The starting design was an antibody Fv set against a largely helical face of a UPF0033 domain-containing protein from Actinomycetes.

Target sequence: MGGRRAVTTVDARGLRCPAPVIRLARAAADAPPGTELTVLATDPAAVHDVPAWARMRGHEMVSATEQDGVHSLTVRTHA

Starting Fv: VH: EVQLVESGGGLVKPGGSLKLSCAASGFDFSDDYMSWVRQTPEKRLEWVAMINHDGSKTYYPDSVKGRFTISRDNAKNTLYLQMSSLRSEDTAMYYCARVLLSILFAYWGQGTLVTVSS VL: DIQMTQSPASQSASLGESVTITCLASQTIEDFVAWYQQKPGKSPQLLIYAADLLADGVPSRFSGSGSGTKFSFKISSLQAEDFVSYYCQQFYSLPLTFGGGTKLEIK

Computed backbone of the complex, before any changes:
């Protein structure tokens, strides 16, 4: 839609695997190529799921950080 | 480029044992969950076992629990399935699969045939 | 255990037509369903995950929809290579389970 901006942060805290990656994947599907998206997750499986999904889809892992039990996993979308 | 090559299948009598191997290449094997999935002669697909990236957790359906053991050697990029107490219903093509999102079978090998019969 | 009931078991169609395959889950699985293609003599290949998200490299003539308990998989403008077998799989909970498959045959 012309007026909607791509989601830059996806809150998936408290959700169990694989919900955090599915939420991120849906946001990425709506985003133009080159968009940076961050998912916030507390299930530690997301640390492995997000990079695996990014490789499957051809997206770039930008960063993976953790603070106070919350993982911030950032990808950049690819065409 | 992702390649998964299963081996170790064959003919075995009921009650017997067999160990399957899966050689992996084209990706960082230690990053991914891995799984075994089998396809019966009736073409049904059945999940058989799953193992997390470092081997610290394994998962099985009740139909094979206690009889099958999944393991991995990340230094050799190899996945294993040790099968024991084999039954005729275990006859199937056994596929090695690379698991993405912790539960999706994104890449599959070519399979190795296990036939359990008298 | 979550049962996935896939229908039809087989379907005939002509080149260029569209077909729809259905999976029913025995309980809600949200959108946690995947669809696989299997060519004769080959292993399955992931086409769709999370009900409607295409795996990398999958042609746009493949699509999926649904949530809860009913899921559909559609092939538009059938090509010769599409006349093979298809399976759904739920990934909502262990044990992971598959539908019984659909063999698509050229008319």
């Amino acid at each position: 839609m012309g007026g909607r901006r791509a989601v830059t942060t996806v809150d998936a805290r408290g959700l169990r695997c694989p919900a955090p990656v599915i939420r991120l994947a849906r946001a990425a599907a709506d985003a133009p190529p080159g968009t940076e998206l961050t998912v916030l997750a507390t299930d530690p499986a997301a640390v492995h799921d997000v990079p695996a999904w990014a490789r499957m889809r051809g997206h770039e892992m930008v960063s993976a950080t953790e603070q106070d039990g919350v993982h911030s996993l950032t990808v950049r979308t690819h065409a | 480029e992702v390649q998964l090559v299963e081996s170790g299948g064959g003919l075995v009598k009921p009650g017997g044992s067999l160990k399957l191997s899966c050689a992996a290449s084209g990706f960082d094997f230690s990053d991914d969950y891995m799984s075994w999935v089998r396809q019966t002669p009736e073409k049904r697909l059945e999940w058989v076992a799953m193992i997390n990236h470092d081997g610290s957790k394994t998962y099985y359906p009740d139909s094979v629990k206690g009889r099958f053991t999944i393991s991995r050697d990340n230094a050799k990029n190899t996945l294993y399935l040790q099968m024991s107490s084999l039954r005729s219903e275990d006859t199937a093509m056994y596929y090695c699969a690379r698991v993405l999102l912790s539960i999706l079978f994104a890449y599959w090998g070519q399979g190795t045939l296990v036939t359990v019969s008298s | 255990d979550i049962q996935m009931t896939q229908s039809p078991a087989s379907q005939s169609a002509s080149l260029g037509e569209s077909v729809t395959i259905t999976c029913l889950a025995s309980q809600t699985i949200e959108d946690f369903v995947a669809w696989y293609q299997q060519k004769p003599g080959k292993s399955p290949q992931l086409l769709i995950y999370a009900a409607d998200l295409l795996a990398d490299g999958v042609p746009s003539r493949f699509s999926g929809s649904g949530s809860g308990t009913k899921f559909s998989f559609k092939i538009s403008s059938l090509q010769a290579e599409d006349f093979v077998s298809y399976y759904c799989q739920q990934f909502y909970s262990l044990p992971l389970t598959f539908g019984g498959g659909t063999k698509l045959e050229i008319k």

The prefixes H: and L: mark the antibody's heavy and light chains, each numbered sequentially, and residues without a prefix belong to the target. All structures and effects described here came from modelling, and none was tested by experiment.

CDR-H3 lay across the target's hydrophobic P18, V21, W53 and M56, with H:S102 hydrogen-bonded to D49. The light chain covered A19, I22 and A25 and shared the contacts with P18, W53 and M56. Around this patch, H:D31 and H:D32 formed salt bridges with R55, and L:D31 and L:D52 with R26. Each step mutated the running best and was compared with it.

The first step, H:D32E in CDR-H1, was predicted to be neutral. Glutamate reaches one methylene farther than aspartate with the same charge, and it kept the salt bridge to R55. The flexible arginine could apparently meet either acid.

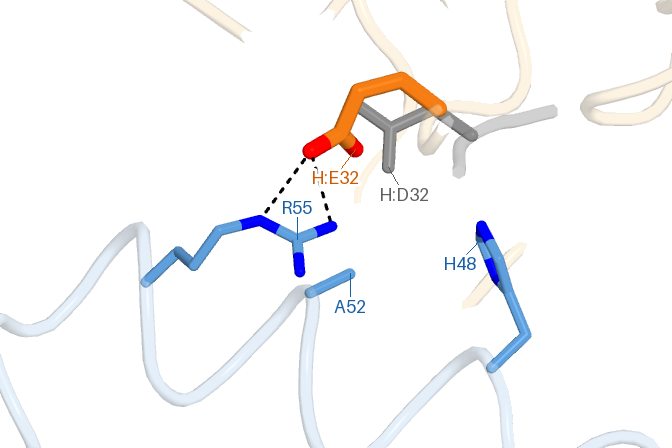
H:D32E near H48, A52 and R55, with the old side chain in gray, the new one in orange and target residues in blue. The close-ups each come from a single predicted structure, whose polar contacts are dashed; the discussion ignores those that don't recur across predictions.

With L:L53V in CDR-L2, predicted binding was weaker. The leucine had rested against A25 and R26, and the shorter valine may have lacked the reach to cover them. The variant could not be placed reliably on the target, so that explanation remained an inference.

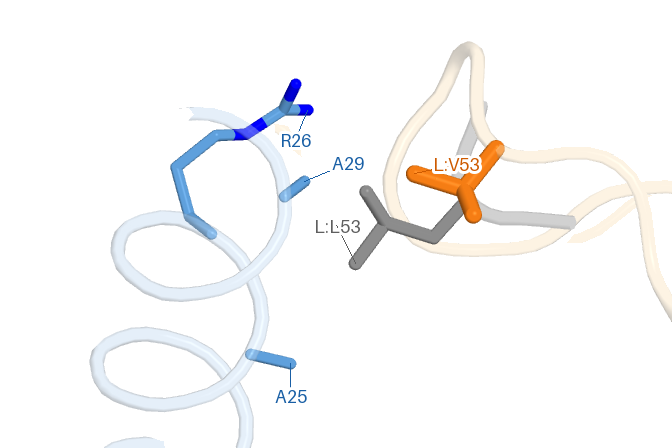
L:L53V with target residues A25, R26 and A29.

L:Y92D in CDR-L3 left predicted binding about the same. The tyrosine had only grazed R16, and the aspartate made no lasting contact, while H:L100 lost touch with A52. An acid near an arginine does not guarantee a salt bridge. The starting design remained the running best.

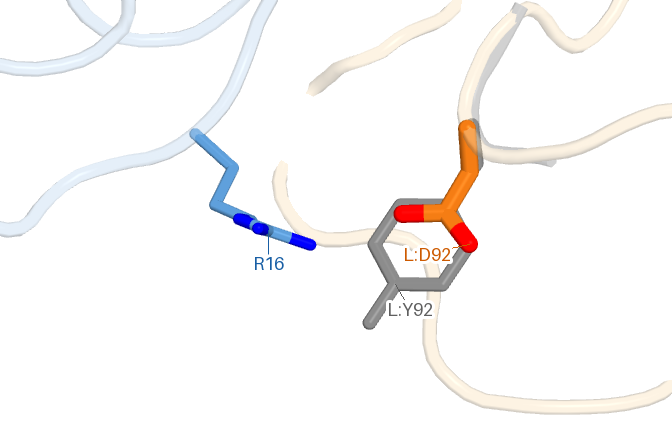
L:Y92D beside target residue R16.

The combination H:L101V/H:S102D/L:Y49H was computed to be highly unfavorable. No dependable bound structure emerged. In CDR-H3, H:L101 had contacted V21 and W53, and H:S102 had bonded to D49, where an aspartate would face a like charge. The framework residue L:Y49 had touched A25, W53 and M56 and hydrogen-bonded to W53. Any of these substitutions could have contributed.

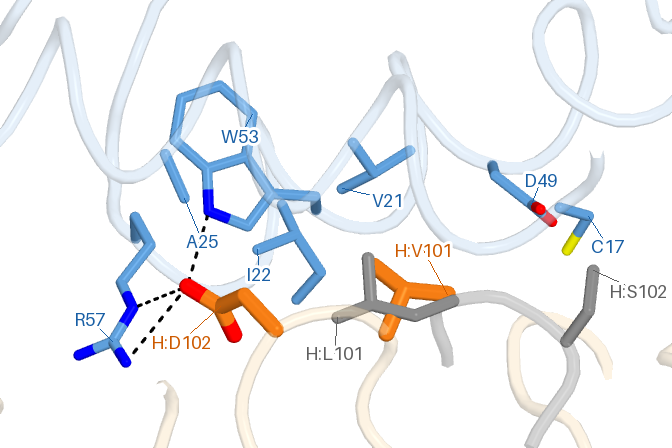
H:L101V and H:S102D among C17, V21, I22, A25, D49, W53 and R57.

H:Y33N in CDR-H1 was predicted to be beneficial and became the running best. The tyrosine had had no consistent target contact, and the smaller asparagine merely brushed H48. Elsewhere, H:R98 no longer lay close to R55, and H:L101 lost contact with W53. Relief of repulsion between the arginines may have helped, but the contacts offered no firm explanation.

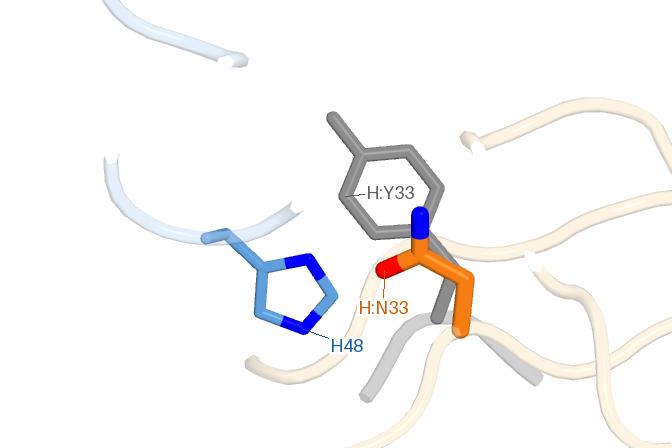
H:Y33N beside target residue H48.

The design carrying H:L100F/H:S102M/L:Y49K was predicted to bind far worse. H:L100 in CDR-H3 had lain against W53 and M56, while H:S102 and L:Y49 had hydrogen-bonded to D49 and W53. Both hydroxyls were removed, and a positive charge was introduced beside a hydrophobic patch. These were plausible costs, though the modelled complex was too uncertain to show new contacts.

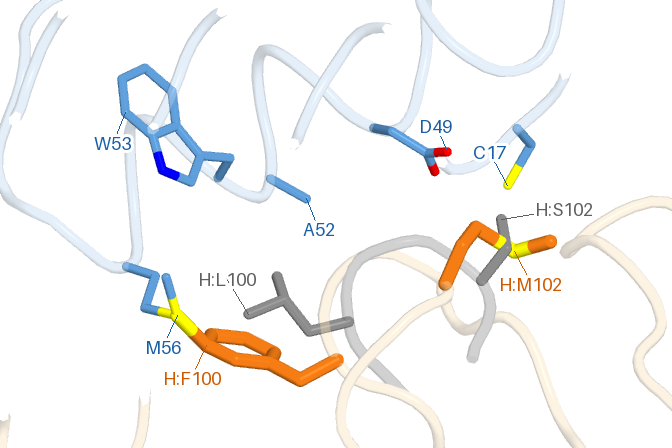
H:L100F and H:S102M with C17, D49, A52, W53 and M56.

Predicted binding was weaker after H:L100F/L:D31S/L:F32I. The new phenylalanine kept M56 but lost W53. In CDR-L1, serine replaced the salt bridge to R26 with a glancing contact, and isoleucine retained P18 and I22 but missed A19. H:S102 gained a backbone hydrogen bond to D49, which apparently did not offset the lost charge pairing and thinner hydrophobic coverage.

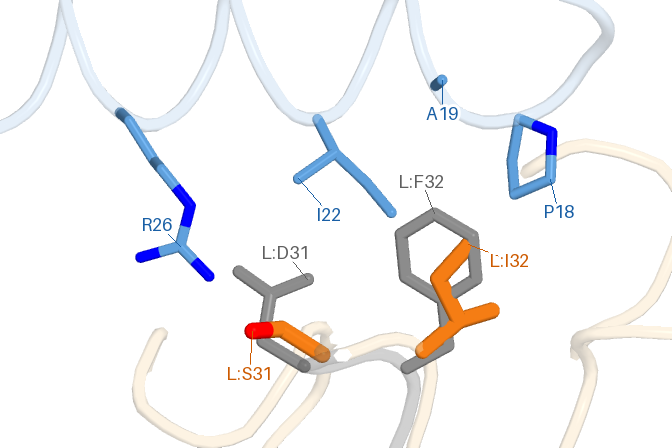
L:F32I and L:D31S facing P18, A19, I22 and R26.

The next step, H:D31K/H:L101A/L:E30D/L:A55M, was computed to be favorable, and all four mutations were carried forward. H:D31 in CDR-H1 had by then lost its salt bridge; lysine preserved its contact with R55 and backbone hydrogen bond to H48, and added a backbone bond to R55. Alanine at H:101 exchanged firm contact with P18 and V21 for light touches on these, C17 and D49. Neither light-chain position engaged the target steadily, before or after.

H:R98 and H:A106 now reached M56, although H:R98 was also back near R55. The smaller alanine may have let CDR-H3 settle differently, but no single mutation could be credited.

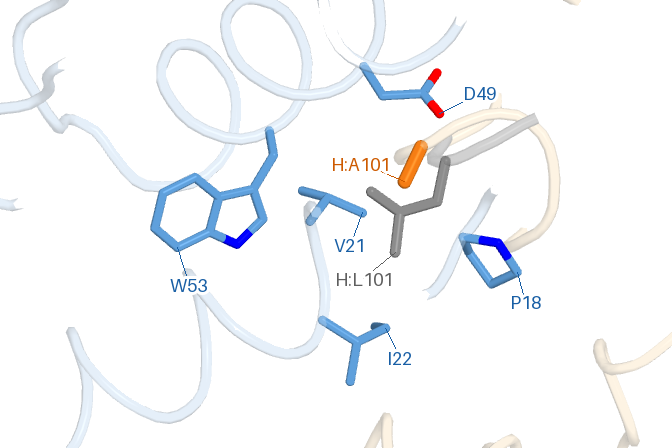
H:L101A with P18, V21, I22, D49 and W53.

H:S102L/L:D52N/L:Y92F was predicted to be deleterious. Leucine gave up the serine's hydrogen bond to D49 for contact with V21 and I22. In CDR-L2, asparagine reduced the salt bridge with R26 to a hydrogen bond. L:F92 lost the tyrosine's faint touch on R16, and H:R98 and H:Y107 left M56. The new hydrophobic contact seemed a poor trade for these losses.

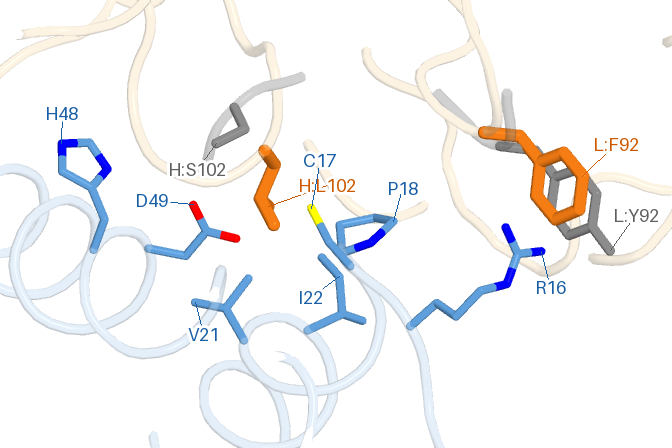
H:S102L and L:Y92F with R16, C17, P18, V21, I22, H48 and D49.

For H:D32L/H:A101H/H:I103F/L:L53Y, predicted binding was much weaker. Leucine removed the acid paired with R55. Rings replaced the small H:A101, the P18 contact H:I103 in CDR-H3, and L:L53 over A25 and R26. Crowding and the missing salt bridge were both possible causes, but the binding orientation was too doubtful to distinguish them.

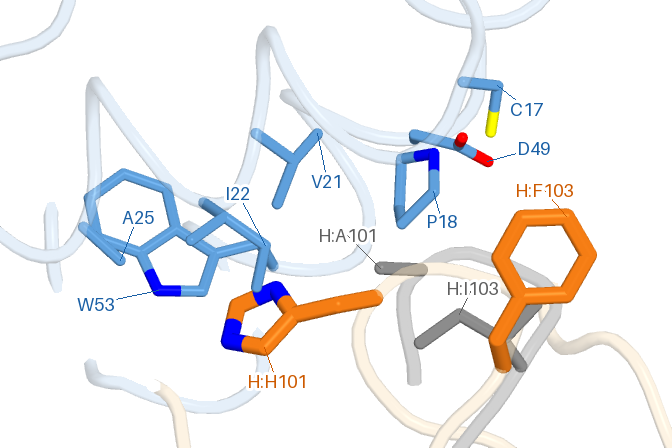
H:A101H and H:I103F amid C17, P18, V21, I22, A25, D49 and W53.

L:D31N/L:Y49W/L:L53R was computed to be strongly unfavorable. Asparagine lost the salt bridge to R26 and only skimmed it and I22, while the new arginine brought a like charge against R26. Tryptophan still covered I22 and A25 but lacked the tyrosine's hydrogen bonds to W53 and R57. H:R98 moved away from R55, yet the poorer charge match and missing bonds probably outweighed any relief.

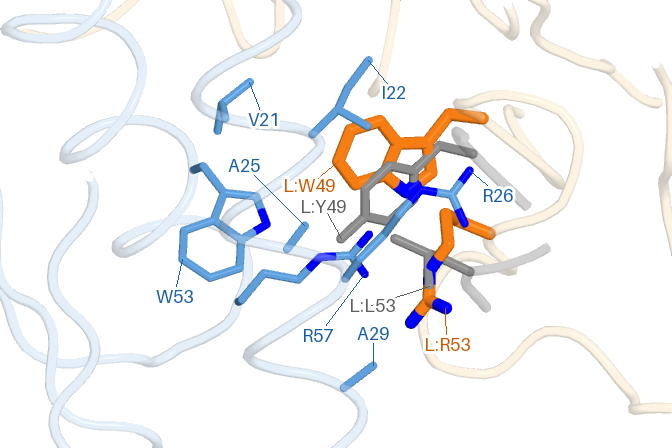
L:Y49W and L:L53R with V21, I22, A25, R26, A29, W53 and R57.

With H:D32E/H:L100I/H:I103Y, the design was predicted to bind better and became the running best. Glutamate kept the R55 salt bridge, isoleucine held M56 without W53, and tyrosine extended the P18 contact to C17. H:S102 gained contact with C17 and a backbone hydrogen bond to D49, while L:M55 reached M56 and H:R98 left it. Since H:D32E alone had been neutral earlier, the CDR-H3 pair was the likelier source of the gain, perhaps through a closer fit around C17.

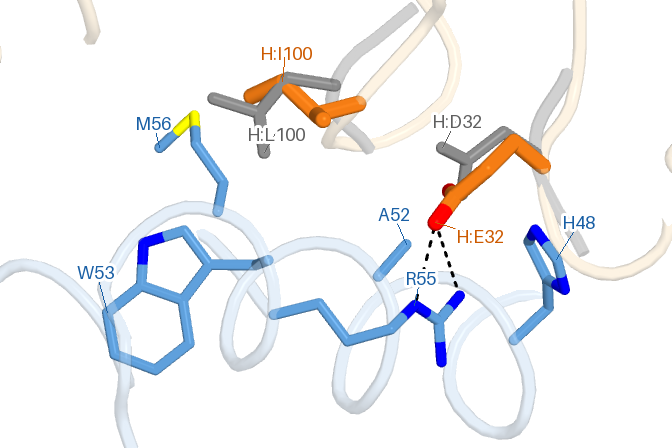
H:D32E and H:L100I near H48, A52, W53, R55 and M56.

L:D56M in CDR-L2 made no appreciable difference to predicted binding and was not kept. The aspartate had formed a salt bridge with R57, and methionine lay against that residue instead. Arginine has a hydrocarbon stem as well as a charged tip, so nonpolar contact may have compensated.

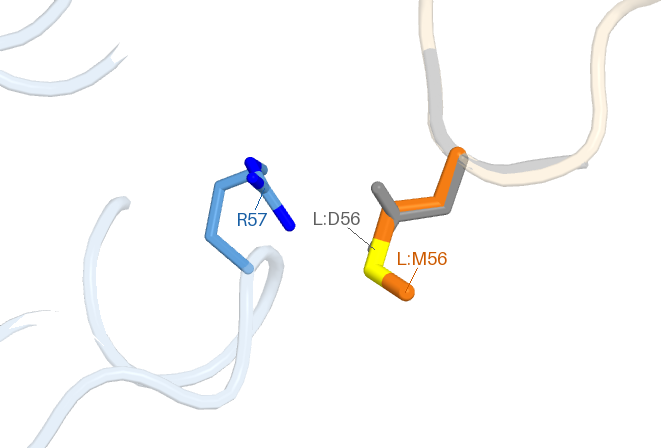
L:D56M beside target residue R57.

L:L53I was predicted to be neutral, and leucine stayed. It had been touching A25, whereas isoleucine touched both A25 and R26. Isoleucine branches at the beta carbon just as valine does, so the earlier predicted loss with valine more likely reflected size than branching.

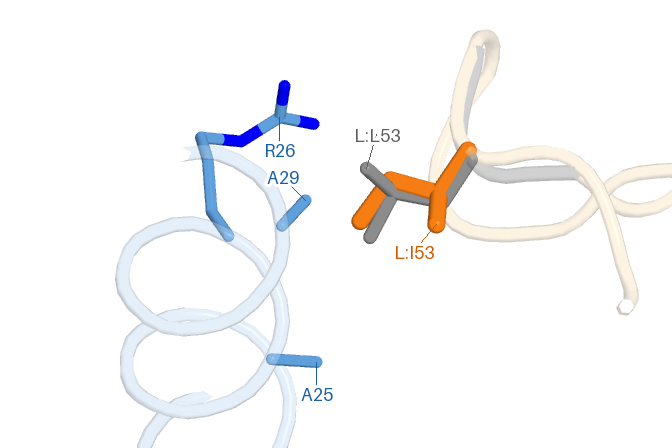
L:L53I with A25, R26 and A29.

Predicted binding became far weaker with H:A101P/H:Y103L/L:F32E. Proline pressed on V21 and D49, which alanine had only grazed, but leucine lost the tyrosine's hold on C17 and P18. Glutamate kept P18 and I22, dropped A19 and formed a salt bridge with R16. H:S102 lost C17 and its backbone bond to D49, and H:Y107 lost M56.

Proline lacks a backbone NH and may have distorted the loop, while glutamate put a charge on hydrophobic surface. Neither the salt bridge nor new contacts from L:Y49 to W53 and L:Y92 to R16 made up the difference.

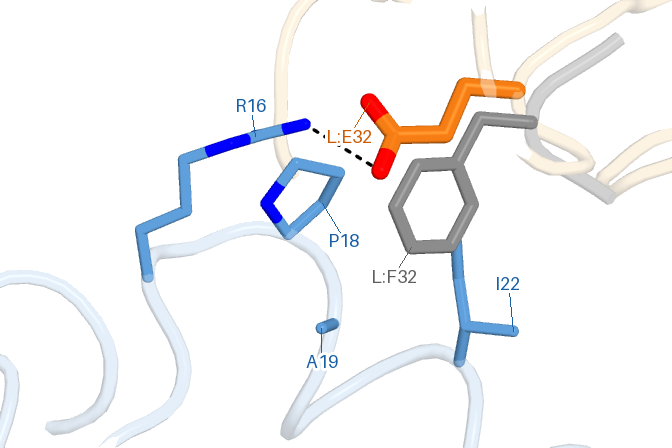
L:F32E with R16, P18, A19 and I22.

H:I100V/L:D31E/L:L54F was predicted to be beneficial and replaced the running best. Valine, though smaller than isoleucine, contacted W53 as well as M56. Glutamate preserved the R26 salt bridge. Position L:54 in CDR-L2, previously without steady target contact, gained a backbone hydrogen bond to R57. Both new contacts suggested a subtle reseating of the loops, though the contributions could not be separated.

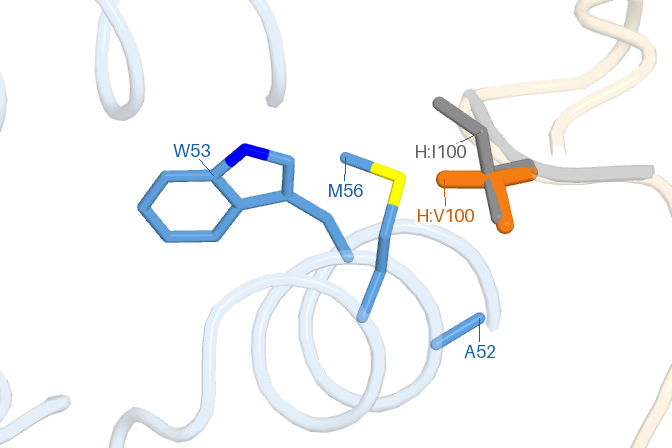
H:I100V with A52, W53 and M56.

The step H:R98Y/H:S102K/L:F32W/L:L53F was predicted to be strongly deleterious. Tyrosine removed the like charge near R55 but made no stable contact. Lysine kept C17 and the backbone bond to D49, yet lost the serine's side-chain bond and formed no salt bridge. Tryptophan covered P18, A19 and I22 as phenylalanine had, and L:F53 added A29 to A25 and R26. However, H:V100 lost W53, H:Y107 lost M56 and L:F91 lost I22, suggesting that the added bulk displaced neighbouring residues.

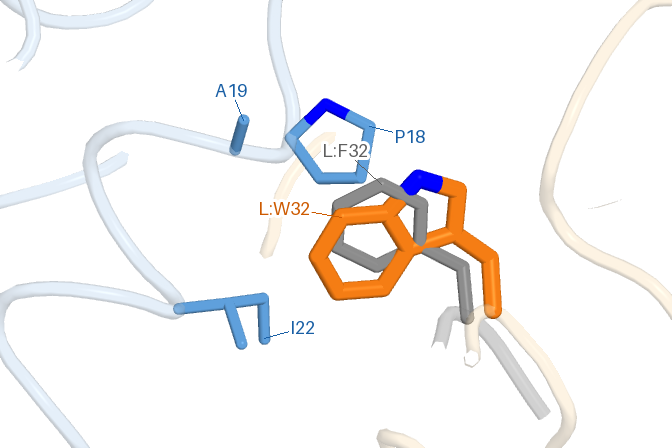
L:F32W against P18, A19 and I22.

The best design overall was therefore the one produced by H:I100V/L:D31E/L:L54F. Relative to the start it carried H:D31K/H:D32E/H:Y33N/H:L100V/H:L101A/H:I103Y and L:E30D/L:D31E/L:L54F/L:A55M. It was predicted to bind far better, with a confidently modelled interface.

Final Fv: VH: EVQLVESGGGLVKPGGSLKLSCAASGFDFSKENMSWVRQTPEKRLEWVAMINHDGSKTYYPDSVKGRFTISRDNAKNTLYLQMSSLRSEDTAMYYCARVVASYLFAYWGQGTLVTVSS VL: DIQMTQSPASQSASLGESVTITCLASQTIDEFVAWYQQKPGKSPQLLIYAADLFMDGVPSRFSGSGSGTKFSFKISSLQAEDFVSYYCQQFYSLPLTFGGGTKLEIK

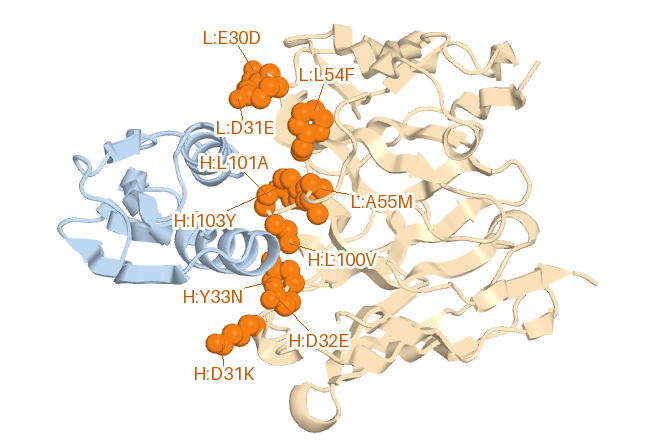
The whole final complex, with the target in pale blue, the Fv in pale orange and side chains that differ from the start as orange spheres.

The predictions favored close hydrophobic coverage of this target without excess bulk. Around P18, A19 and I22, that meant aromatic rings at H:103, L:32 and L:91. Against W53 and M56, it meant a compact aliphatic residue at H:100, beside a small one at H:101. Leucine or isoleucine suited L:53 over A25 and R26, and a small polar residue did better than tyrosine at H:33.

The favored polar partners were serine at H:102 for D49, tyrosine at L:49 for W53, acids at L:31 and L:52 for R26, and either acid at H:32 for R55. Positions L:56 and L:92 tolerated changes of charge.

The predictions argued against shrinking L:53 to valine, removing acids or adding positive charge near R26, replacing the hydroxyl-bearing H:S102 or L:Y49, and enlarging several interface residues together. Apart from the valine, these warnings came from combined mutations and are less certain for any one position.